# Reshaping a Two-Helix Face Against an ASCH Domain

The target is an ASCH domain-containing protein from Vibrio, and the binder is an 89-residue minibinder. Every structure and binding effect described here is a computed prediction, not a laboratory result.

Target: MNTTLQTPKLHNVKIKPEYLNAVVDGKKNFEIRKNDRGYRVGDRVRMSDGDRFVIVRIKYITDYAQTDNHIVFSFDWIQGGIEQIRKQDEAPKMGADSSMKAFVLCQDCLKVMHYTHERHNEDEFCTCGGQLCGCDDCQSEAAKRVVSGAKVFV

Starting design: NEIDEIFSRLSPKDRDNVIVFIEQIRDYVNQEEDDEDYLSPEYAGKMLITVFEKQFGLSLREALIILEALDDDAMSKVKEYMRKELEKQ

The predicted pose of the binder on its target:
Amino acid sequence: MNTTLQTPKLHNVKIKPEYLNAVVDGKKNFEIRKNDRGYRVGDRVRMSDGDRFVIVRIKYITDYAQTDNHIVFSFDWIQGGIEQIRKQDEAPKMGADSSMKAFVLCQDCLKVMHYTHERHNEDEFCTCGGQLCGCDDCQSEAAKRVVSGAKVFV
Amino acid sequence: NEIDEIFSRLSPKDRDNVIVFIEQIRDYVNQEEDDEDYLSPEYAGKMLITVFEKQFGLSLREALIILEALDDDAMSKVKEYMRKELEKQ
């Protein structure tokens, strides 16, 4: 039996920018966290440094290396983006099983732009002449580039 | 040398994760004790020993070799705890 009786939880946590960089670069696929939130396999964790965020899914939680106060869990990348400056208290609504699109990615020069209906549906092109794509794979790639410091063009 | 031999047995992903795990432990041990992220040297040492064995397949001796090579004095109490644990074997 899988975990059909409970829905996965979303945990919001802070992370230092250098550790966020390591997550995006694929050099860090685990977290050491205070054991006070009921982390479970399949839960999502939104890690923010105040400017950027990533969302990961907990792959396993160790039943070893537990302390009175801390646990270790590993995770897989889901998504990421830029924190919205307008309110800082509102997380972007990406990766929550909705098909919300945040970006389009140029297929030629890999420039990242904010998604608009016109860019996706009206054959708008990048300034380099390349096609723009907002499919799920391109959303994931664009998010990784943005979290790594790529500019998002409006 | 011994460090190169140990790392040669790890995947590139595991090498990166070992290094970042050590860096995060160092950061947490050096927090103020009332900080949410603080780890005591004893807990940090227990965590390093167990994670290195179970996650990375590295013995306590190998973990100490890596720590001695990668850390200056920032984790001296953690290394002292681990040396004492090694002597109990």
């Amino acid at each position: 039996m899988n975990t059909t009786l409970q829905t996965p939880k979303l945990h919001n946590v802070k992370i230092k920018p250098e550790y966020l960089n390591a997550v995006v670069d694929g050099k860090k696929n685990f977290e050491i966290r205070k054991n006070d939130r009921g982390y479970r396999v399949g839960d999502r964790v939104r890690m923010s440094d105040g400017d950027r965020f990533v969302i990961v899914r907990i792959k396993y939680i160790t039943d070893y290396a537990q302390t009175d106060n801390h646990i270790v869990f590993s995770f897989d990348w889901i998504q990421g983006g830029i924190e919205q400056i307008r309110k800082q208290d509102e997380a972007p609504k990406m990766g929550a099983d909705s098909s919300m699109k945040a970006f389009v990615l140029c297929q030629d020069c890999l420039k990242v732009m904010h998604y608009t209906h016109e860019r996706h549906n009206e054959d708008e092109f990048c300034t380099c002449g390349g096609q723009l794509c907002g499919c799920d794979d391109c959303q994931s790639e664009a998010a990784k580039r943005v979290v790594s410091g790529a500019k998002v063009f409006v | 040398n011994e460090i190169d031999e140990i790392f040669s047995r790890l995947s590139p992903k595991d090498r990166d994760n070992v290094i970042v795990f050590i860096e995060q432990i160092r950061d947490y041990v050096n927090q103020e004790e009332d900080d949410e992220d603080y780890l005591s040297p004893e807990y940090a040492g227990k965590m390093l020993i167990t994670v290195f064995e179970k996650q990375f397949g590295l013995s306590l001796r190998e973990a100490l070799i890596i720590l001695e090579a990668l850390d200056d004095d920032a984790m001296s109490k953690v290394k002292e705890y681990m040396r004492k644990e090694l002597e109990k074997q």

The starting design was modelled with two helices and the loop between them against the target. On the binder's helix 2, Asp16, Asn17 and Val20 met the target's loop around Lys27 to Asn29, while Phe21, Gln24, Ile25 and Tyr28 lay along the strand residue Ile32. Asp27 formed a salt bridge with the target's Lys16. In the binder's loop, Leu39 touched the target's His70. On helix 3, Tyr43 lay against Asp68, Met47 against Ile32 and Val72, and Thr50 and Lys54 against Tyr64.

This design was the first template. Each trial altered the current template, which was replaced only when a variant was predicted to do better.

## Trial 1: isoleucine 25 to lysine, aspartate 27 to threonine, leucine 39 to proline

These swaps touched three contacts. The binder's Ile25 lay against the target's Ile32, Asp27 paired with Lys16, and Leu39 met His70.

Predicted affinity was far lower, so the template stayed. The model no longer settled on a trustworthy placement, leaving no new contacts to read. One likely factor is that the set put a charge beside a greasy isoleucine and removed the partner of a lysine, but the three swaps cannot be separated.

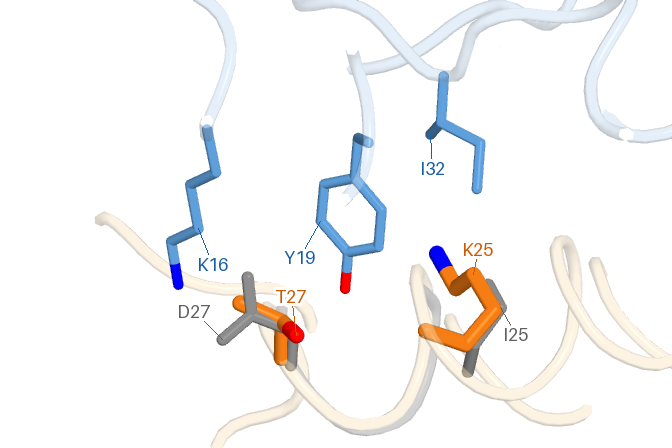
Aspartate 27 to threonine and isoleucine 25 to lysine, laid onto the earlier design's pose near target residues Lys16, Tyr19 and Ile32; the old side chains are gray, the new ones orange and the target's residues blue. Dashes in these pictures mark polar contacts in a single prediction; only those that persist from model to model count as bonds in the text.

## Trial 2: tyrosine 43 to glutamate, lysine 54 to glutamine

Both swaps were on the binder's helix 3. Tyr43 rested on the target's Asp68, and Lys54 on Tyr64.

The pair was predicted to bind more tightly and became the template. Gln54 now hydrogen-bonded to the target's Tyr60 and Asp63, including Asp63's backbone. Glu43 still touched Asp68, an awkward neighbor because both are negative. The new hydrogen bonds of Gln54 may have helped, though the trial does not show which swap mattered.

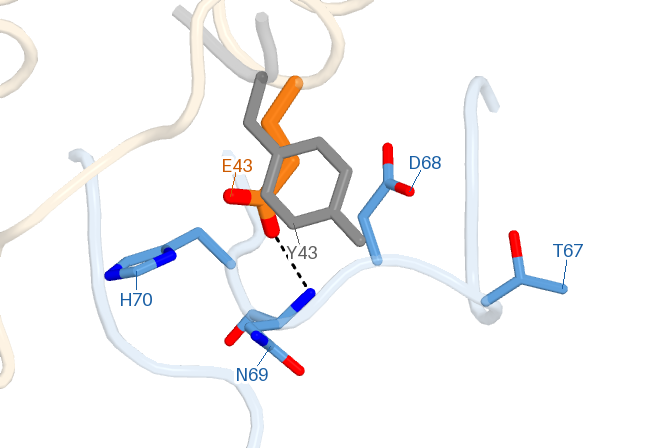
Tyrosine 43 to glutamate, with target residues Thr67, Asp68, Asn69 and His70.

## Trial 3: glutamine 24 to threonine

In the template, the binder's Gln24 lay against the target's Tyr19 and Ile32 and hydrogen-bonded to Lys28.

The predicted effect was close to neutral, and the template was kept. The shorter Thr24 touched only the target's Phe30. Elsewhere, Asn17 lost a hydrogen bond to the backbone of Lys27, and Asp27 lost its salt bridge with Lys16. The contacts alone do not explain why so many losses cost so little.

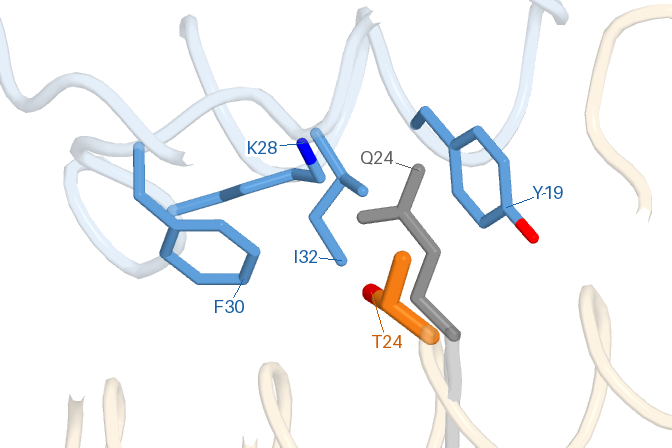
Glutamine 24 to threonine, with target residues Tyr19, Lys28, Phe30 and Ile32.

## Trial 4: glutamine 24 to methionine

The same binder residue was changed again, from the same template, with the same contacts to Tyr19, Ile32 and Lys28 at stake.

This time the predicted effect was negative, and the template did not change. Met24 lay against all three of those target residues but could not hydrogen-bond to Lys28. Threonine had lost that bond too without a clear penalty, so its absence is not a full explanation. Perhaps a nonpolar chain is simply less suited to this partly polar spot.

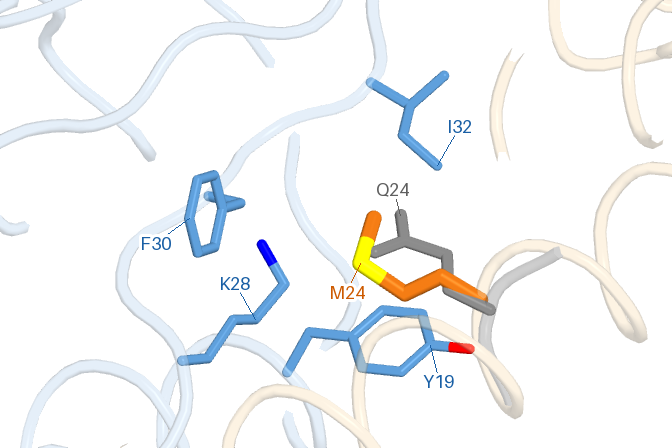
Glutamine 24 to methionine, with target residues Tyr19, Lys28, Phe30 and Ile32.

## Trial 5: leucine 39 to methionine

The binder's Leu39, in the loop between the helices, touched the target's His70.

Predicted affinity was higher, and Met39 was carried forward. It met the same histidine, so the local contact barely changed. The gains appeared on helix 2, where Asn17 hydrogen-bonded to the target's Asn29, Val20 reached Tyr19 and Phe21 reached Val72. Gln54 lost its hydrogen bond to Tyr60. Why a loop swap should bring these changes is not clear from the contacts.

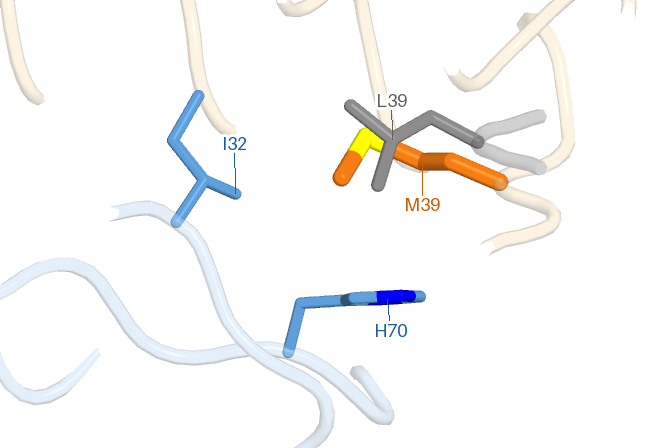
Leucine 39 to methionine, with target residues Ile32 and His70.

## Trial 6: valine 51 to proline

Val51, on the binder's helix 3, lay against the target's Val72. Proline is usually a poor fit inside a helix, because its ring removes a backbone hydrogen-bond donor.

The variant was nonetheless predicted to bind more tightly, and it became the template. Pro51 kept Val72 and added Tyr64, a modest gain in nonpolar contact that may account for part of the result. Gln24 also gained a hydrogen bond to the target's Glu31, and Gln54 now touched Thr62.

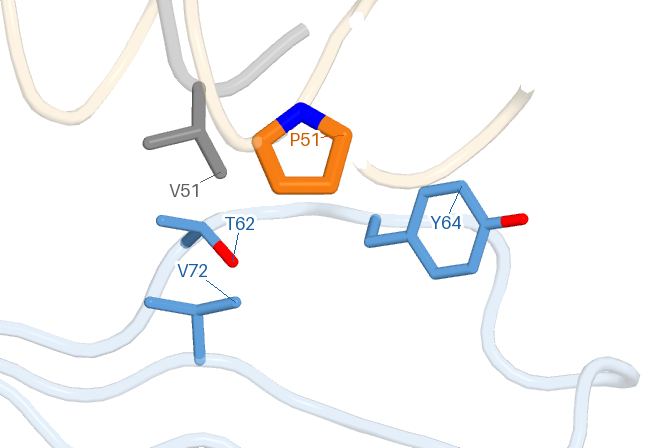
Valine 51 to proline, with target residues Thr62, Tyr64 and Val72.

## Trial 7: glutamate 43 to methionine, lysine 46 to alanine, glutamine 55 to arginine

By now the binder's Glu43 hydrogen-bonded to the target's His70 and to the backbone of Asn69. Lys46 only grazed Tyr64, and Gln55 made slight contact with Phe30, Val72 and Ser74.

The trio was predicted to bind much more weakly, and the template stood. No dependable pose emerged. Methionine cannot replace glutamate's hydrogen bonds, which is a plausible part of the loss, but the other two swaps may share the blame.

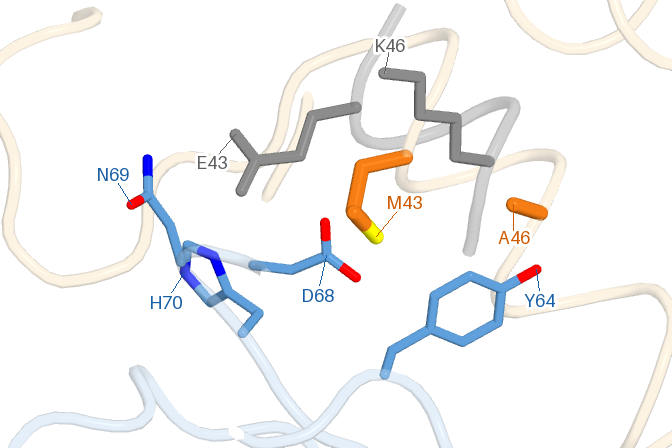
Glutamate 43 to methionine and lysine 46 to alanine, with target residues Tyr64, Asp68, Asn69 and His70.

## Trial 8: phenylalanine 21 to leucine

The binder's Phe21 sat among three nonpolar target residues: Phe30, Ile32 and Val72.

A large drop in predicted affinity followed, and the template was retained. Leu21 kept only Ile32. Nearby, Val20 lost Phe30, Gln24 lost Ile32, and Asn17 lost its hydrogen bond to the backbone of Lys27. Leucine is smaller and has no aromatic ring, so it probably filled this nonpolar patch less well.

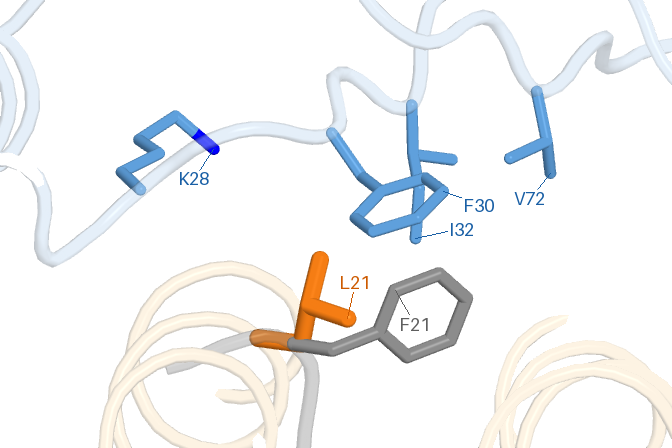
Phenylalanine 21 to leucine, with target residues Lys28, Phe30, Ile32 and Val72.

## Trial 9: glutamine 24 to isoleucine, threonine 50 to serine

The binder's Gln24 now hydrogen-bonded to the target's Lys28 and Glu31 through its side chain and to Tyr19 through its backbone, while also lying against Tyr19 and Ile32. Thr50 made only slight contact with Tyr64.

The predicted effect was negative, leaving the template in place. Ile24 touched Tyr19, Lys28, Phe30 and Ile32, but all of Gln24's hydrogen bonds were gone. Ser50 came only faintly near Ala65. Isoleucine's inability to hydrogen-bond may have contributed, although the serine swap clouds the reading.

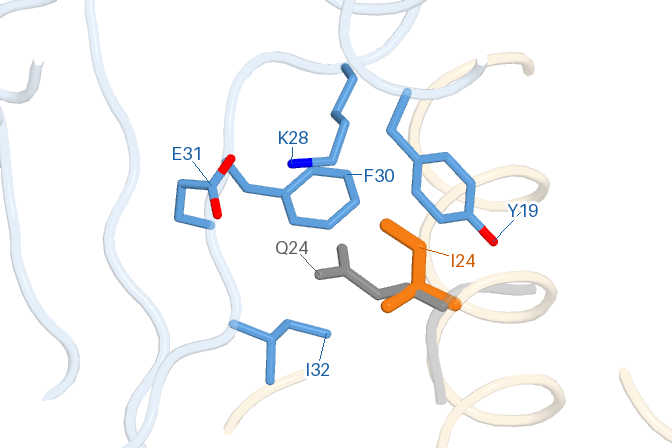
Glutamine 24 to isoleucine, with target residues Tyr19, Lys28, Phe30, Glu31 and Ile32.

## Trial 10: methionine 47 to isoleucine, proline 51 to serine

Both binder residues faced nonpolar parts of the target: Met47 met His70 and Val72, and Pro51 met Tyr64 and Val72.

Predicted affinity was essentially unchanged, so the template was not replaced. Ile47 had only light contact with Tyr64, His70 and Val72, and Ser51 only light contact with Thr62 and Val72. Thinner contacts with no clear penalty are not explained by the model's contacts, and opposing effects of the two swaps could be hidden.

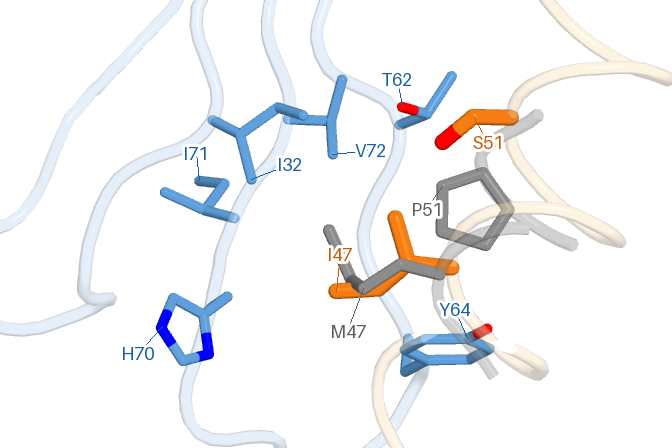
Methionine 47 to isoleucine and proline 51 to serine, with target residues Ile32, Thr62, Tyr64, His70, Ile71 and Val72.

## Trial 11: aspartate 16 to asparagine

The binder's Asp16 lay against the target's Lys27. Asparagine is nearly the same size but carries no charge.

The variant was predicted to bind more weakly, and the template was kept. Asn16 still touched Lys27, so the likeliest difference is the lost attraction between a negative and a positive side chain.

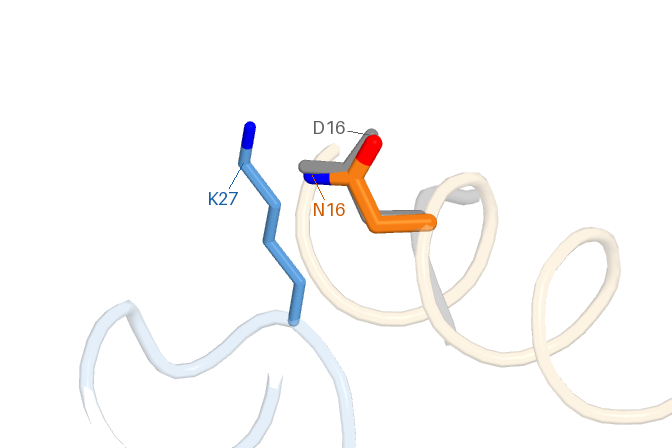
Aspartate 16 to asparagine, with target residue Lys27.

## Trial 12: glutamine 24 to tyrosine

Gln24 was changed once more, with its contacts to the target's Tyr19, Lys28, Glu31 and Ile32 as described in trial 9.

Predicted affinity fell sharply, and the template remained. The model gave no reliable placement, so Tyr24's contacts cannot be described. Its large ring may have been too bulky for the space glutamine had occupied.

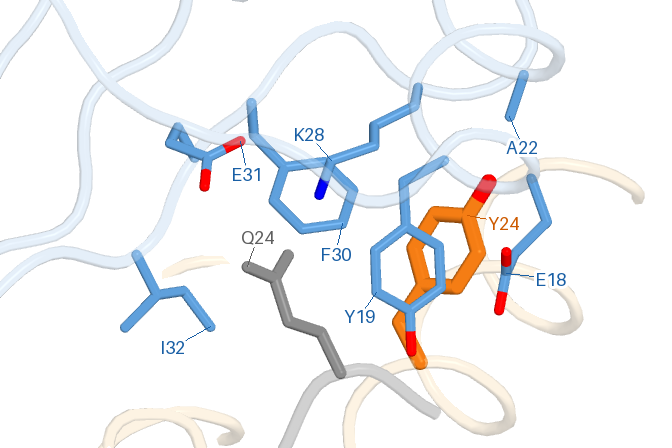
Glutamine 24 to tyrosine, with target residues Glu18, Tyr19, Ala22, Lys28, Phe30, Glu31 and Ile32.

## Trial 13: asparagine 17 to leucine

The side chain of the binder's Asn17 hydrogen-bonded to the target's backbone at Gly26, Lys27 and Asn29, and it also touched Lys27, Lys28 and Phe30.

The variant was predicted to bind far more weakly, and the template held. Leu17 still lay against Lys27, Lys28, Asn29 and Phe30, so contact itself was not lacking. Leucine's side chain cannot hydrogen-bond, which probably left the loop's polar backbone without its partner.

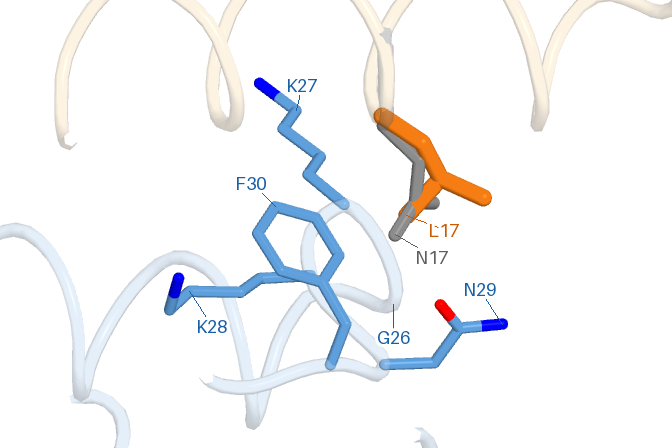
Asparagine 17 to leucine, with target residues Gly26, Lys27, Lys28, Asn29 and Phe30.

## Trial 14: lysine 46 to aspartate, methionine 47 to leucine, glutamine 55 to methionine

On the binder's helix 3, Lys46 grazed the target's Tyr64, Met47 met His70 and Val72, and Gln55 lightly touched Phe30, Val72 and Ser74.

The trio was predicted to bind more tightly and became the template. Met55 now lay firmly against the target's Phe30 and Thr62, Leu47 kept Val72 but not His70, and Asp46 had no lasting contact. Better nonpolar contact from Met55 is a reasonable guess at the cause, but the swaps were not tested apart.

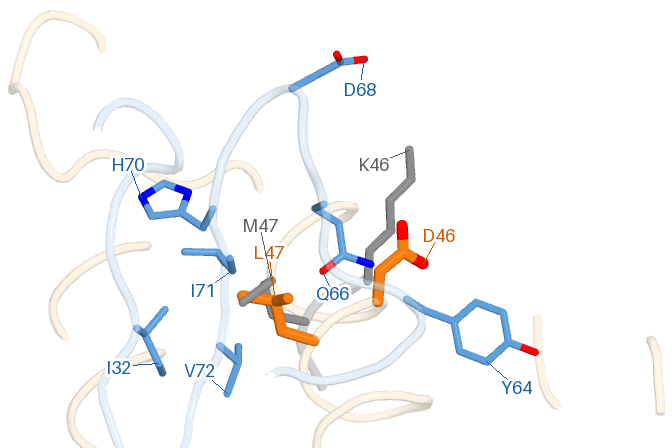
Methionine 47 to leucine and lysine 46 to aspartate, with target residues Ile32, Tyr64, Gln66, Asp68, His70, Ile71 and Val72.

## Trial 15: tyrosine 28 to glutamine

The binder's Tyr28 lay against the target's Ile32, and its side chain hydrogen-bonded to that residue's backbone.

The predicted effect was negligible, and the template was unchanged. Gln28 made only faint contact with Ile32 and His70. Elsewhere, Glu43 gained a hydrogen bond to Asn69 and Met55 reached Ser74, which may have offset the loss.

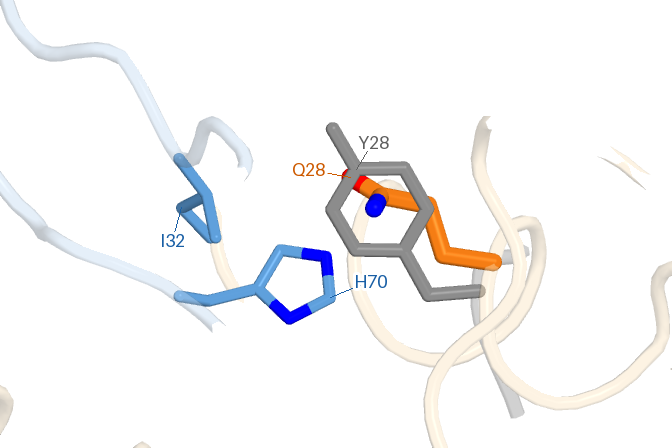
Tyrosine 28 to glutamine, with target residues Ile32 and His70.

## The final design

The template from trial 14 was the best overall. It carried Met39, Glu43, Asp46, Leu47, Pro51, Gln54 and Met55, and was predicted to bind far more tightly than the starting design.

Final design: NEIDEIFSRLSPKDRDNVIVFIEQIRDYVNQEEDDEDYMSPEEAGDLLITPFEQMFGLSLREALIILEALDDDAMSKVKEYMRKELEKQ

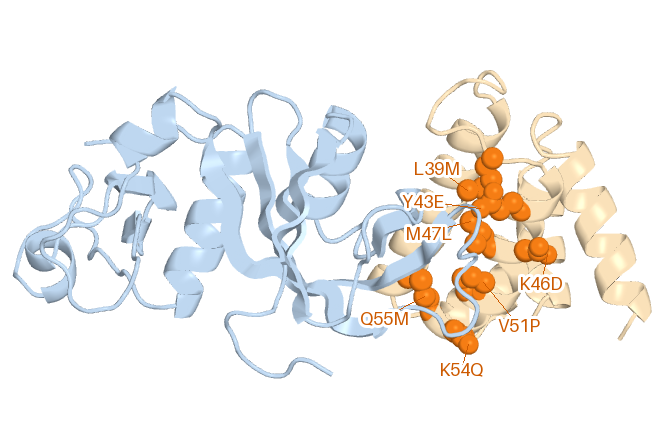
The whole final complex, with the target in pale blue, the binder in pale orange and the side chains that differ from the start as orange spheres.

## What this target wants from a binder

The predictions favor a helix 2 that combines polar and nonpolar side chains. Position 17 carries much of the interface and favors asparagine, which can hydrogen-bond to the backbone of the target's Lys27 loop; leucine fared far worse. Position 16 favors a negative charge beside Lys27. Position 21 favors phenylalanine against Phe30, Ile32 and Val72, with leucine a poor substitute.

Position 24 favors glutamine, though threonine did about as well. Methionine did worse, as did isoleucine in a paired trial, and tyrosine is best avoided. Position 28 appears more tolerant, since tyrosine and glutamine came out alike.

In the loop, methionine at 39 was preferred to leucine against His70. On helix 3, proline at 51 was preferred to valine. Glutamate at 43, glutamine at 54 and methionine at 55 look suitable, the first two for hydrogen bonds and the last for nonpolar contact, but all three arrived alongside other swaps. Position 47 seems to accept different nonpolar side chains, again judged only in combination.

The broader lesson is to match nonpolar groups to the strand patch, and hydrogen-bonding or negative groups to the lysine-rich loop. More contact alone did not guarantee a better prediction.